# An antibody Fv against VapC1: design review

The target was the ribonuclease VapC1 from Aquifex aeolicus. None of these binders was made or tested; all structures and binding effects were predicted.

Target sequence: MNSEKVFVDGNVIVDIFDERRVNHKYSVQAIRILLANKFDLLTSSDLITTVYYVLSKIDKKKALSDIKEVVNILEIIPFGKAEVEKAIELMEGDKNFKDLEDTLQYVLAKKEGCKLILSNDKSFYSPDIEVLTTEEFCERWNTL

Starting Fv: VH: QITLKESGPTLVKPTQTLTLTCTVSGFSLTDYFVHWIRQPPGKALEWLGVIILPNLNIYNAAFMSRLTITKDNSKNQVVLTMNNMDPVDTATYYCARTAKGRSNSGYWGQGTLVTVSS VL: DIQMTQSPSSLSASVGDRVTITCKASQDIKKYLAWYQQKPGKAPKLLIYDASSLQTGVPDRFSGSGYGTDFTFTISSLQPEDIATYFCQQARIYPLTFGQGTKLEIK

The predicted pose of the binder on its target:
């Protein structure tokens, strides 16, 4: 695909499949907008297992089916030692990187050239890639 | 063998609601996207919409006020519902499959002609 | 929405002829164009995707080219079974949109 790349955080993916969550409607709408405009959506392999864990507390069989479906709309970014070491390096050198999981997300988004990180974690830090909540994304899209 | 088959009424009166079912075989609805497309007699194809996830659809704005697409993965069915039918909605209705990253389709149903007439 | 304009609207040619059909998009669709063949009473059959990639099982007398807004579909040597209507479709942005079609007849 020759489209802009967007990194999708695990909380957004969980939102899609759990209508009880406060951000459900915004997260569904944000993903709908991105897919309708053929953006490339990316997430990390560790977030997929975290999403499965959260959803499986409700229904294990449905959770696996939900993962099977969502990986058709997401590119899954593999990572290894190099990416982990970079995340640790960032946390040591920049106190704004406070959470290893979030920092790893940033490292992967940067490596893949993502132009946007979509996350409902308001504490998600990125020095250069824009971070929007799903509500903020939807509001910006409507004012374009 | 991959197949898609449209089923439902072939004659609908104006103002009535059309319901069409696309039954698929040879693939899972969790792995592929199913679209609805229609073709009025002698006219171009018109894309109606696609179901991406059970709760995530993308609709053509021209139809979205009266269009609903749902799916049931366990029944291998994708259902089109279109309210307030009008004679101009007379067309052959197709379902078609696309893979991740593609919005063109090598797998179409045979189509079903729906006539909207008193 | 991206409008797709085909020309010509109809075409008459002899067996063995080279046939060319063009498709123009109202906006940049990069390589994301498909060509379909449709015979009366039948569903569209995908021939070409991504402007120039031949779908599996399609004869190599069919080809496509182009990028951006201007695209060309070619049958190198027309066969009697190629009588059909041919459509382009942009696959870059929803809503997916189709050309009006080119009806191809044999002289």
């Amino acid at each position: 695909m020759n489209s802009e790349k967007v990194f999708v955080d695990g909380n957004v993916i969980v939102d899609i499949f759990d209508e009880r969550r406060v951000n459900h409607k915004y997260s569904v709408q944000a993903i709908r907008i991105l897919l309708a405009n053929k953006f490339d959506l990316l997430t990390s392999s560790d977030l997929i297992t975290t999403v499965y864990y959260v959803l499986s507390k409700i229904d294990k069989k449905k959770a696996l089916s939900d993962i099977k479906e969502v990986v058709n709309i997401l590119e899954i970014i593999p990572f290894g030692k190099a990416e982990v070491e970079k995340a640790i390096e960032l946390m040591e050198g920049d106190k704004n990187f406070k959470d290893l999981e979030d920092t790893l997300q940033y490292v992967l988004a940067k490596k893949e050239g993502c132009k946007l990180i979509l996350s409902n974690d308001k504490s998600f830090y990125s020095p250069d890639i824009e971070v929007l909540t799903t509500e903020e994304f939807c509001e910006r899209w409507n004012t374009l | 063998q991959i197949t898609l088959k449209e089923s439902g009424p072939t004659l609908v009166k104006p103002t009535q609601t059309l319901t069409l079912t696309c039954t698929v075989s040879g693939f899972s609805l969790t792995d592929y996207f199913v679209h609805w497309i229609r073709q009025p007699p002698g006219k171009a194809l018109e894309w109606l919409g696609v179901i991406i996830l059970p709760n995530l659809n993308i609709y053509n704005a021209a139809f979205m006020s009266r269009l609903t697409i749902t799916k049931d993965n366990s029944k291998n069915q994708v259902v089109l519902t279109m309210n307030n039918m009008d004679p101009v909605d007379t067309a052959t209705y197709y379902c078609a499959r696309t893979a991740k990253g593609r919005s063109n389709s090598g797998y179409w149903g045979q189509g079903t002609l729906v006539t909207v007439s008193s | 929405d991206i409008q797709m304009t085909q020309s010509p609207s109809s075409l008459s040619a002899s067996v063995g002829d080279r046939v060319t059909i063009t498709c123009k998009a109202s906006q940049d669709i990069k390589k994301y164009l498909a060509w379909y063949q449709q015979k009366p009473g039948k569903a569209p059959k995908l021939l070409i995707y991504d402007a120039s990639s031949l779908q599996t099982g399609v004869p190599d007398r069919f080809s496509g080219s182009g990028y951006g807004t201007d695209f060309t579909f070619t049958i190198s040597s027309l066969q009697p079974e190629d009588i059909a209507t041919y459509f382009c479709q942009q696959a870059r942005i929803y809503p997916l949109t189709f050309g009006q079609g080119t009806k191809l007849e044999i002289k």

Numbering is sequential along each chain. Binder residues are marked VH or VL, and unmarked residues belong to the target.

The starting design sat against the target's helices. In CDR-H2, VH Leu53, VH Leu56 and VH Ile58 covered a largely hydrophobic surface including Phe17, Ile31, Leu35, Ala36 and Ile73. Framework residues VH Lys71 and VH Asn73 made polar contacts with Glu69, while CDR-H3 and CDR-L3 met at Lys38.

## The heavy loops at Arg32 and Asn72

Step 1 combined VH N57K and G101Y. The backbone of VH Asn57 had hydrogen-bonded to Arg32, and VH Gly101 had no stable contact. The variant was predicted to lose a great deal of affinity and was dropped. It could not be placed reliably on the target, so no contacts explained the loss.

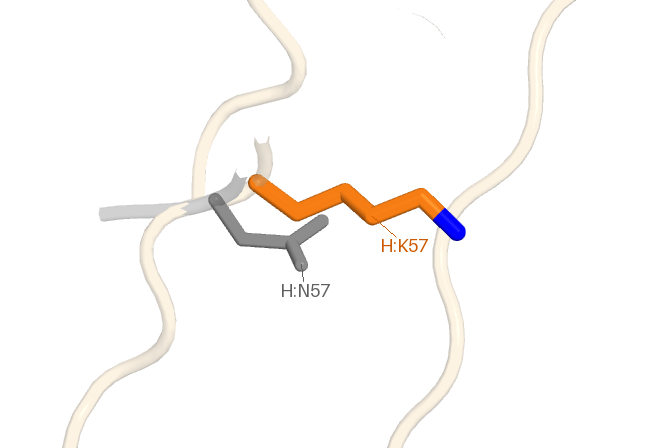
VH N57K, with the old side chain gray and the new one orange; target residues, blue in close-ups, are too distant to appear here. In every panel, a dashed line is a polar contact in that particular model; the discussion ignores those that don't recur across predictions.

Step 2 made VH L56I and K100N. The leucine had rested on Ile31 and Arg32, while the lysine touched Asn72 and hydrogen-bonded to the backbones of Val71 and Leu74. With these substitutions the Fv was expected to bind better, and it became the running best. VH Ile56 kept the same partners, and VH Asn100 bonded to the Asn72 backbone. Better shape fit or a less flexible side chain may have helped, but neither substitution was isolated.

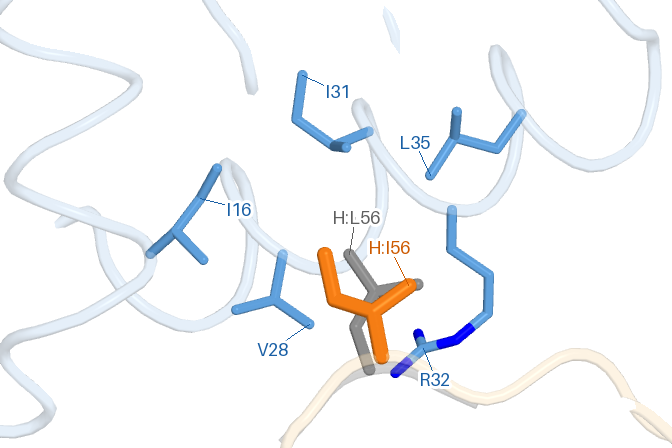
VH L56I among Ile16, Val28, Ile31, Arg32 and Leu35.

## CDR-H2 and CDR-L3 around Leu35 to Lys38

Step 3 combined VH I58M with VL I93T and Y94E. VH Ile58 had covered Leu35 and Ala36, and VL Ile93 grazed Ala36 through Lys38. VL Tyr94 lay against Ala36 and Lys38, sharing a backbone hydrogen bond with Ala36. Following these substitutions, predicted binding was far weaker, and they were discarded. The Fv took a different pose, with VH Met58 on His24 and Lys25, VL Thr93 on Lys25 and Tyr26, and VL Glu94 salt-bridged to Arg32. The new contacts apparently could not replace the packing around Ala36.

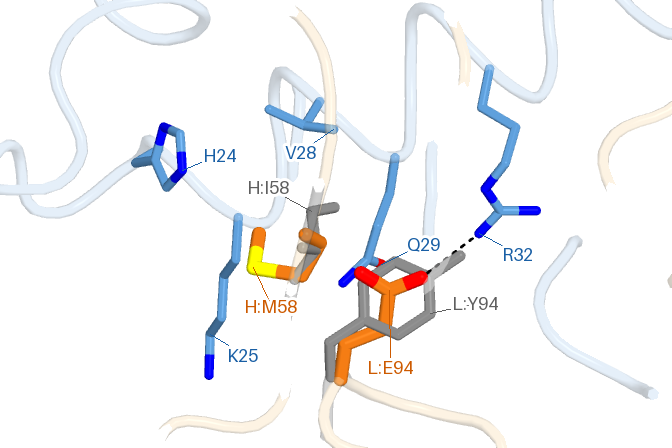
VL Y94E and VH I58M near His24, Lys25, Gln29 and Arg32, with the old binder overlaid on the new pose.

Step 4 made VH I58F and VL I93Y, replacing the same two isoleucines beside Ala36. The modeled complex suggested that binding probably loosened, so the running best stood. VH Phe58 touched Arg32 and Ala36 but left Leu35, and VL Tyr93 stayed peripheral. VH Ile56 also lost Arg32, and VL Tyr94 lost Lys38, perhaps because the larger rings crowded their neighbours.

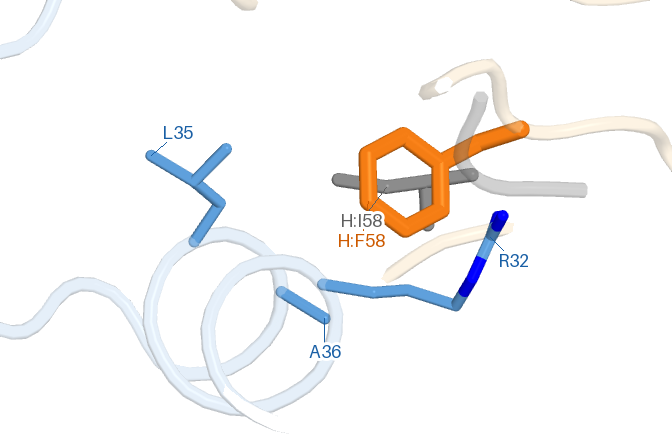
VH I58F beside Arg32, Leu35 and Ala36.

## The Glu69 and Ile73 face

Step 5 made VH F33M, VH P54Y and VL R92I, whose original residues touched Ile73, Glu69 and, faintly, Lys38, respectively. The set strongly disfavored predicted binding and was dropped. No dependable pose emerged, leaving the cause unknown.

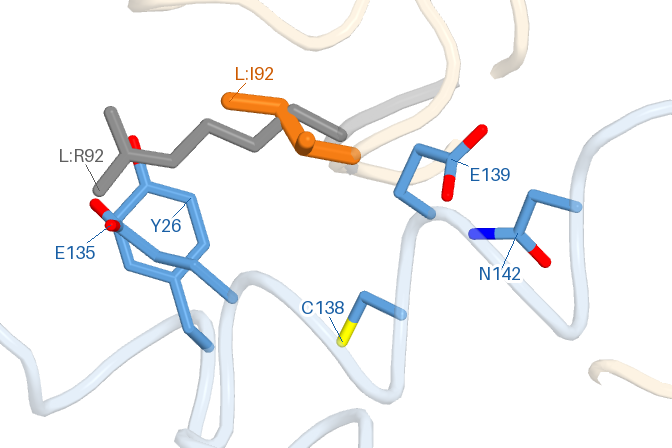
VL R92I near Tyr26, Glu135, Cys138, Glu139 and Asn142, with the old binder overlaid on the new pose.

Step 6 combined VH L53S and N57K with VL R92K. The leucine had contacted Phe17, Glu69 and Ile73, the asparagine bonded to Arg32, and the arginine grazed Lys38. This variant lost predicted affinity and was not kept. VH Ser53 only brushed Glu69, VH Lys57 retained the backbone bond, and VL Lys92 remained marginal. VH Phe33 left Ile73 and VH Ile58 left Leu35, although neighbours gained contacts. Reduced hydrophobic cover may have contributed, but no single substitution could be blamed.

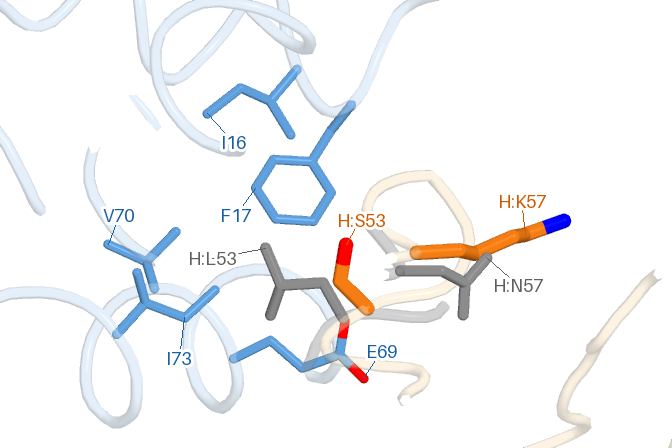
VH L53S and N57K, shown with Ile16, Phe17, Glu69, Val70 and Ile73.

Step 7 made VH T30W and P54K. Both old residues had touched Glu69, and the threonine also met Lys68. The Fv was expected to bind about equally well, and the running best stayed. VH Trp30 additionally reached Ser65, and VH Lys54 bonded to Glu69 through its backbone, but VH Leu53 lost Phe17. Gains and losses may have cancelled.

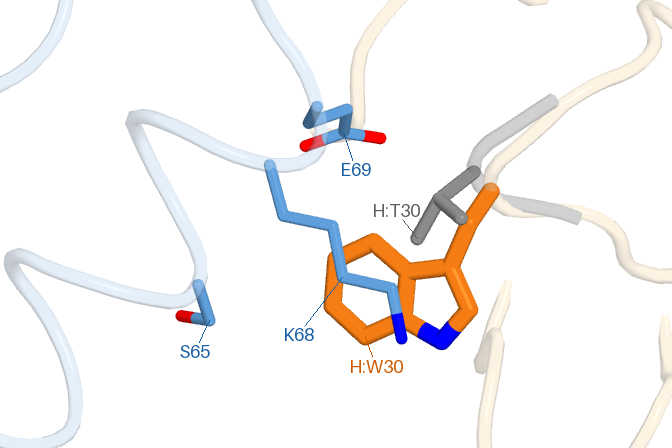
VH T30W beside Ser65, Lys68 and Glu69.

Step 8 made VH I52Q, L53M and N57D. The isoleucine had touched Leu35, the leucine Phe17, Glu69 and Ile73, and the asparagine Arg32. Afterwards, computed binding was about as tight as in the running best, which was retained. VH Asp57 added a salt bridge to Arg32, and VH Met53 exchanged Phe17 for Val70, while VH Gln52 made only glancing contacts. Poorer packing on Leu35 may have offset the charge pair.

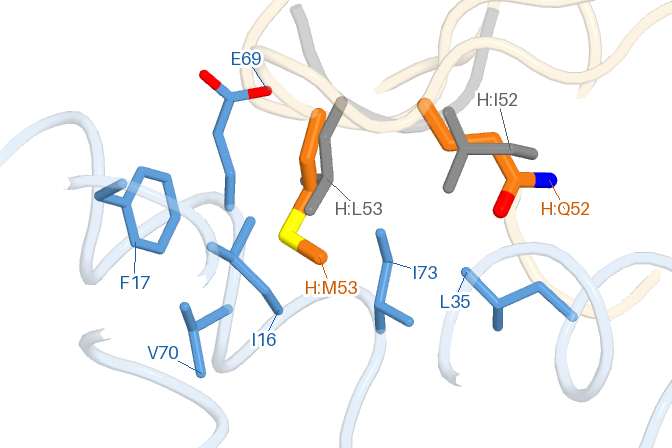
VH L53M and I52Q near Phe17, Leu35, Glu69, Val70 and Ile73.

Step 9 combined VH D31S and P54V with VL A91T. The proline had rested on Glu69, and the aspartate and alanine backbones bonded to Asn72 and Lys38, respectively. The model suggested slightly tighter binding, and all three were carried forward. Both bonds persisted, and VH Val54 added a backbone bond to Glu69, though VH Leu53 lost Phe17. Replacing proline frees a backbone NH, which might have helped, although a similar bond brought no net gain in step 7.

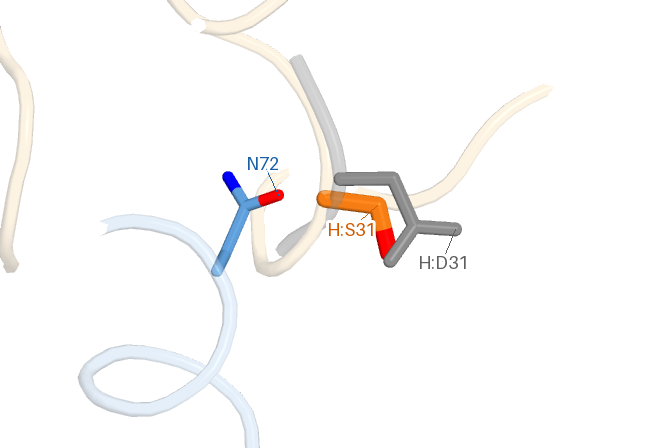
VH D31S beside Asn72.

## CDR-H3 and the surrounding loops

Step 10 made VH N100H, VH G101R and VL Y32E. The asparagine had bonded to the Asn72 backbone, the glycine grazed Met1, and the tyrosine lay against Met1 and bonded to its backbone. Together the substitutions favored predicted binding, giving a new running best. VH His100 settled on Ile73, and VH Arg101 formed salt bridges with Asp40 and Glu75. VL Glu32 had no lasting contact, while VL Tyr94 recovered its backbone bond to Ala36. Pairing one guanidinium group with two carboxylates was a plausible contributor, though it was not tried alone.

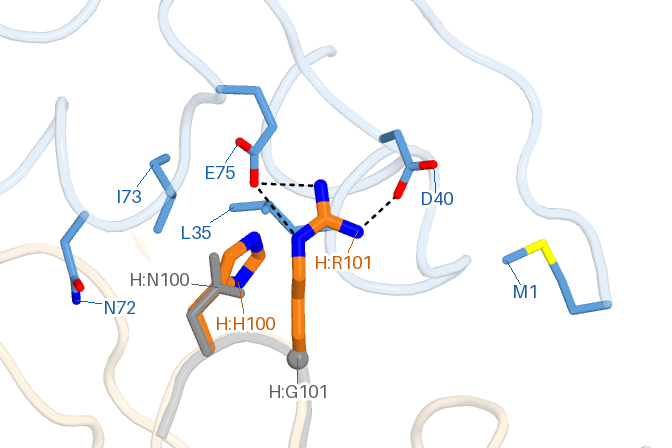
VH N100H and G101R near Met1, Asp40, Asn72, Ile73 and Glu75.

Step 11 made VH N57K and S103P, at residues hydrogen-bonded to Arg32 and Lys38, respectively. The variant lost computed affinity and was set aside. VH Lys57 kept its backbone bond, but VH Pro103, lacking a hydroxyl, merely leaned on Lys38. VH Arg101 traded Glu75 for bonds to the Lys38 and Phe39 backbones, VH Val54 lost its Glu69 bond, and VH Ile58 left Leu35. The disturbed polar network may have been costly.

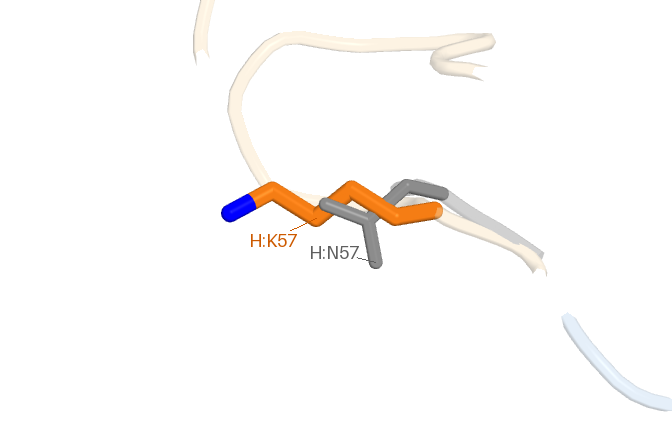
VH N57K, with no target residue near enough to draw.

Step 12 repeated VH N57K and S103P, at the Arg32 and Lys38 contacts, and added VH H100P where histidine touched Ile73. With these made, the Fv was predicted to bind worse, and the running best stood. VH Pro100 moved onto Asn72, while VH Lys57 and VH Pro103 scarcely reached their partners. VH Ser31 and VH Val54 also lost their backbone bonds, again suggesting a cumulative loss of polar contacts.

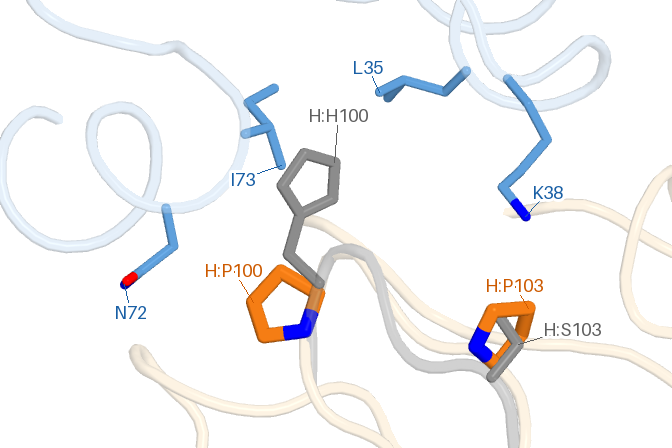
VH H100P and S103P near Leu35, Lys38, Asn72 and Ile73.

## The helical surface and its acidic edges

Step 13 made VH F33L, N55R and H100P. The phenylalanine and histidine had both touched Ile73, and the asparagine bonded to the Ile16 backbone. Following these substitutions, modeled binding was about as tight as before, and none was kept. VH Leu33 nearly lost Ile73, while VH Pro100 contacted Asn72 and Ile73. VH Arg55 formed a salt bridge with Glu19 but sat near the like charge of Lys62, and VH Arg101 lost Glu75. The electrostatic changes may have balanced.

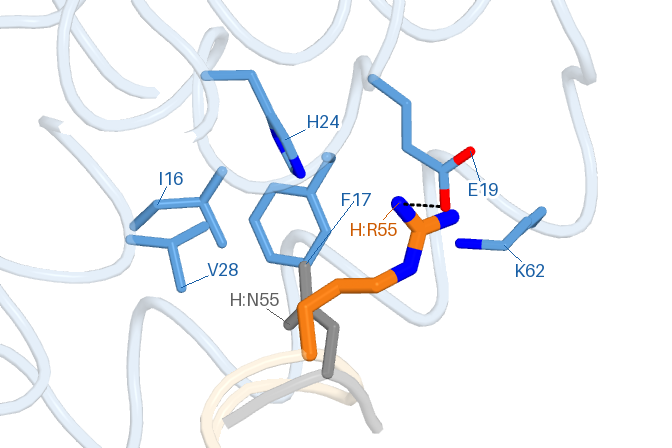
VH N55R among Ile16, Phe17, Glu19, His24, Val28 and Lys62.

Step 14 revisited VH L53S and N57K, replacing the leucine on Phe17, Glu69 and Ile73 and the asparagine at Arg32. The modeled complex suggested little change in binding, so the running best remained. VH Ser53 hydrogen-bonded to Glu69, and VH Lys57 only skimmed Arg32. VH Val54 reached Phe17 and VH Ile52 reached Ile73. The serine bond and the valine, both absent in step 6, may have compensated for the missing leucine.

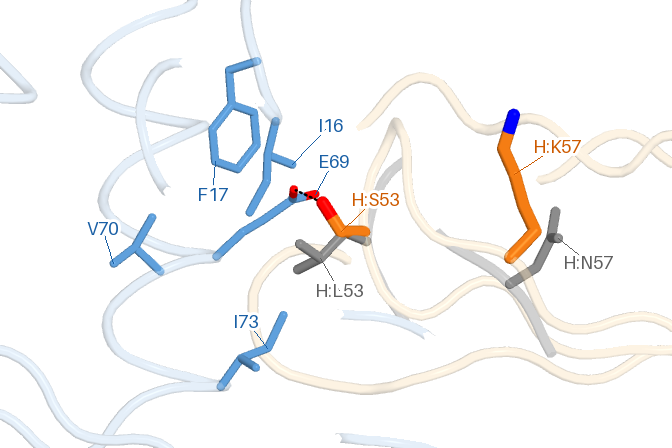
VH L53S and N57K, shown with Ile16, Phe17, Glu69, Val70 and Ile73.

Step 15 combined VH R101H with VL T91E and R92L. VH Arg101 had bridged Asp40 and Glu75, the VL Thr91 backbone bonded to Lys38, and VL Arg92 brushed Asn2 and Lys38. The set had a roughly neutral influence on predicted binding and was not adopted. VL Glu91 kept the backbone bond, and VL Leu92 stayed peripheral. Both salt bridges disappeared, but VH His101 and VL Glu32 engaged Met1, possibly making up the difference.

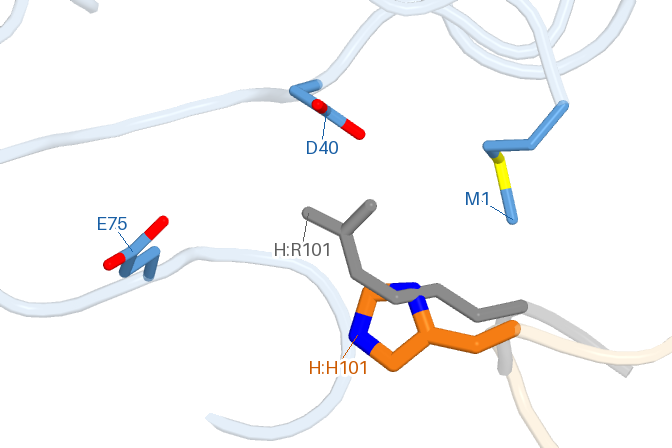
VH R101H with Met1, Asp40 and Glu75.

## What VapC1 wants from a binder

The best design came from step 10 and carried VH D31S, P54V, L56I, K100H and G101R with VL Y32E and A91T. It was predicted to bind far better than the start, with a confidently modeled interface.

Final Fv: VH: QITLKESGPTLVKPTQTLTLTCTVSGFSLTSYFVHWIRQPPGKALEWLGVIILVNINIYNAAFMSRLTITKDNSKNQVVLTMNNMDPVDTATYYCARTAHRRSNSGYWGQGTLVTVSS VL: DIQMTQSPSSLSASVGDRVTITCKASQDIKKELAWYQQKPGKAPKLLIYDASSLQTGVPDRFSGSGYGTDFTFTISSLQPEDIATYFCQQTRIYPLTFGQGTKLEIK

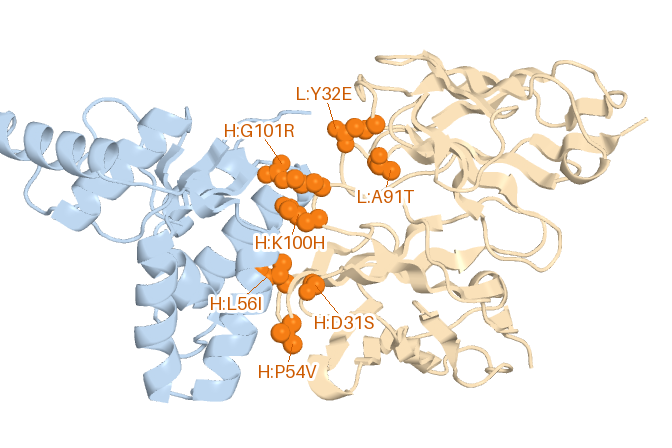
The final complex, with the target pale blue, the binder pale orange and side chains that differ from the start as orange spheres.

The predictions favored a hydrophobic centre: VH Phe33 and VH Leu53 on Ile73, and isoleucines at VH 52, 56 and 58 along the helix from Ile31 to Ala36. VL Tyr94 extended this cover to Lys38.

Around that centre they favored polar partners: VH Lys71 and VH Asn73 for Glu69, VH Asn55 for the Ile16 backbone, and VH Ser103 for Lys38. VH 31, 54 and 57 and VL 91 bonded through their backbones and accepted more than one side chain. Histidine at VH 100 suited Ile73 and arginine at VH 101 suited Asp40 and Glu75, although each was replaced in a combination that held predicted affinity.

The predictions argued against the combinations that altered VH Ile58 or VL Tyr94, or placed proline at VH 103 or tyrosine at VH 54 or 101. VH N57K appeared in several weaker variants and a neutral one, but never in a gain. All these substitutions came in groups, so blame for any one remained uncertain, and an added salt bridge did not guarantee better predicted binding.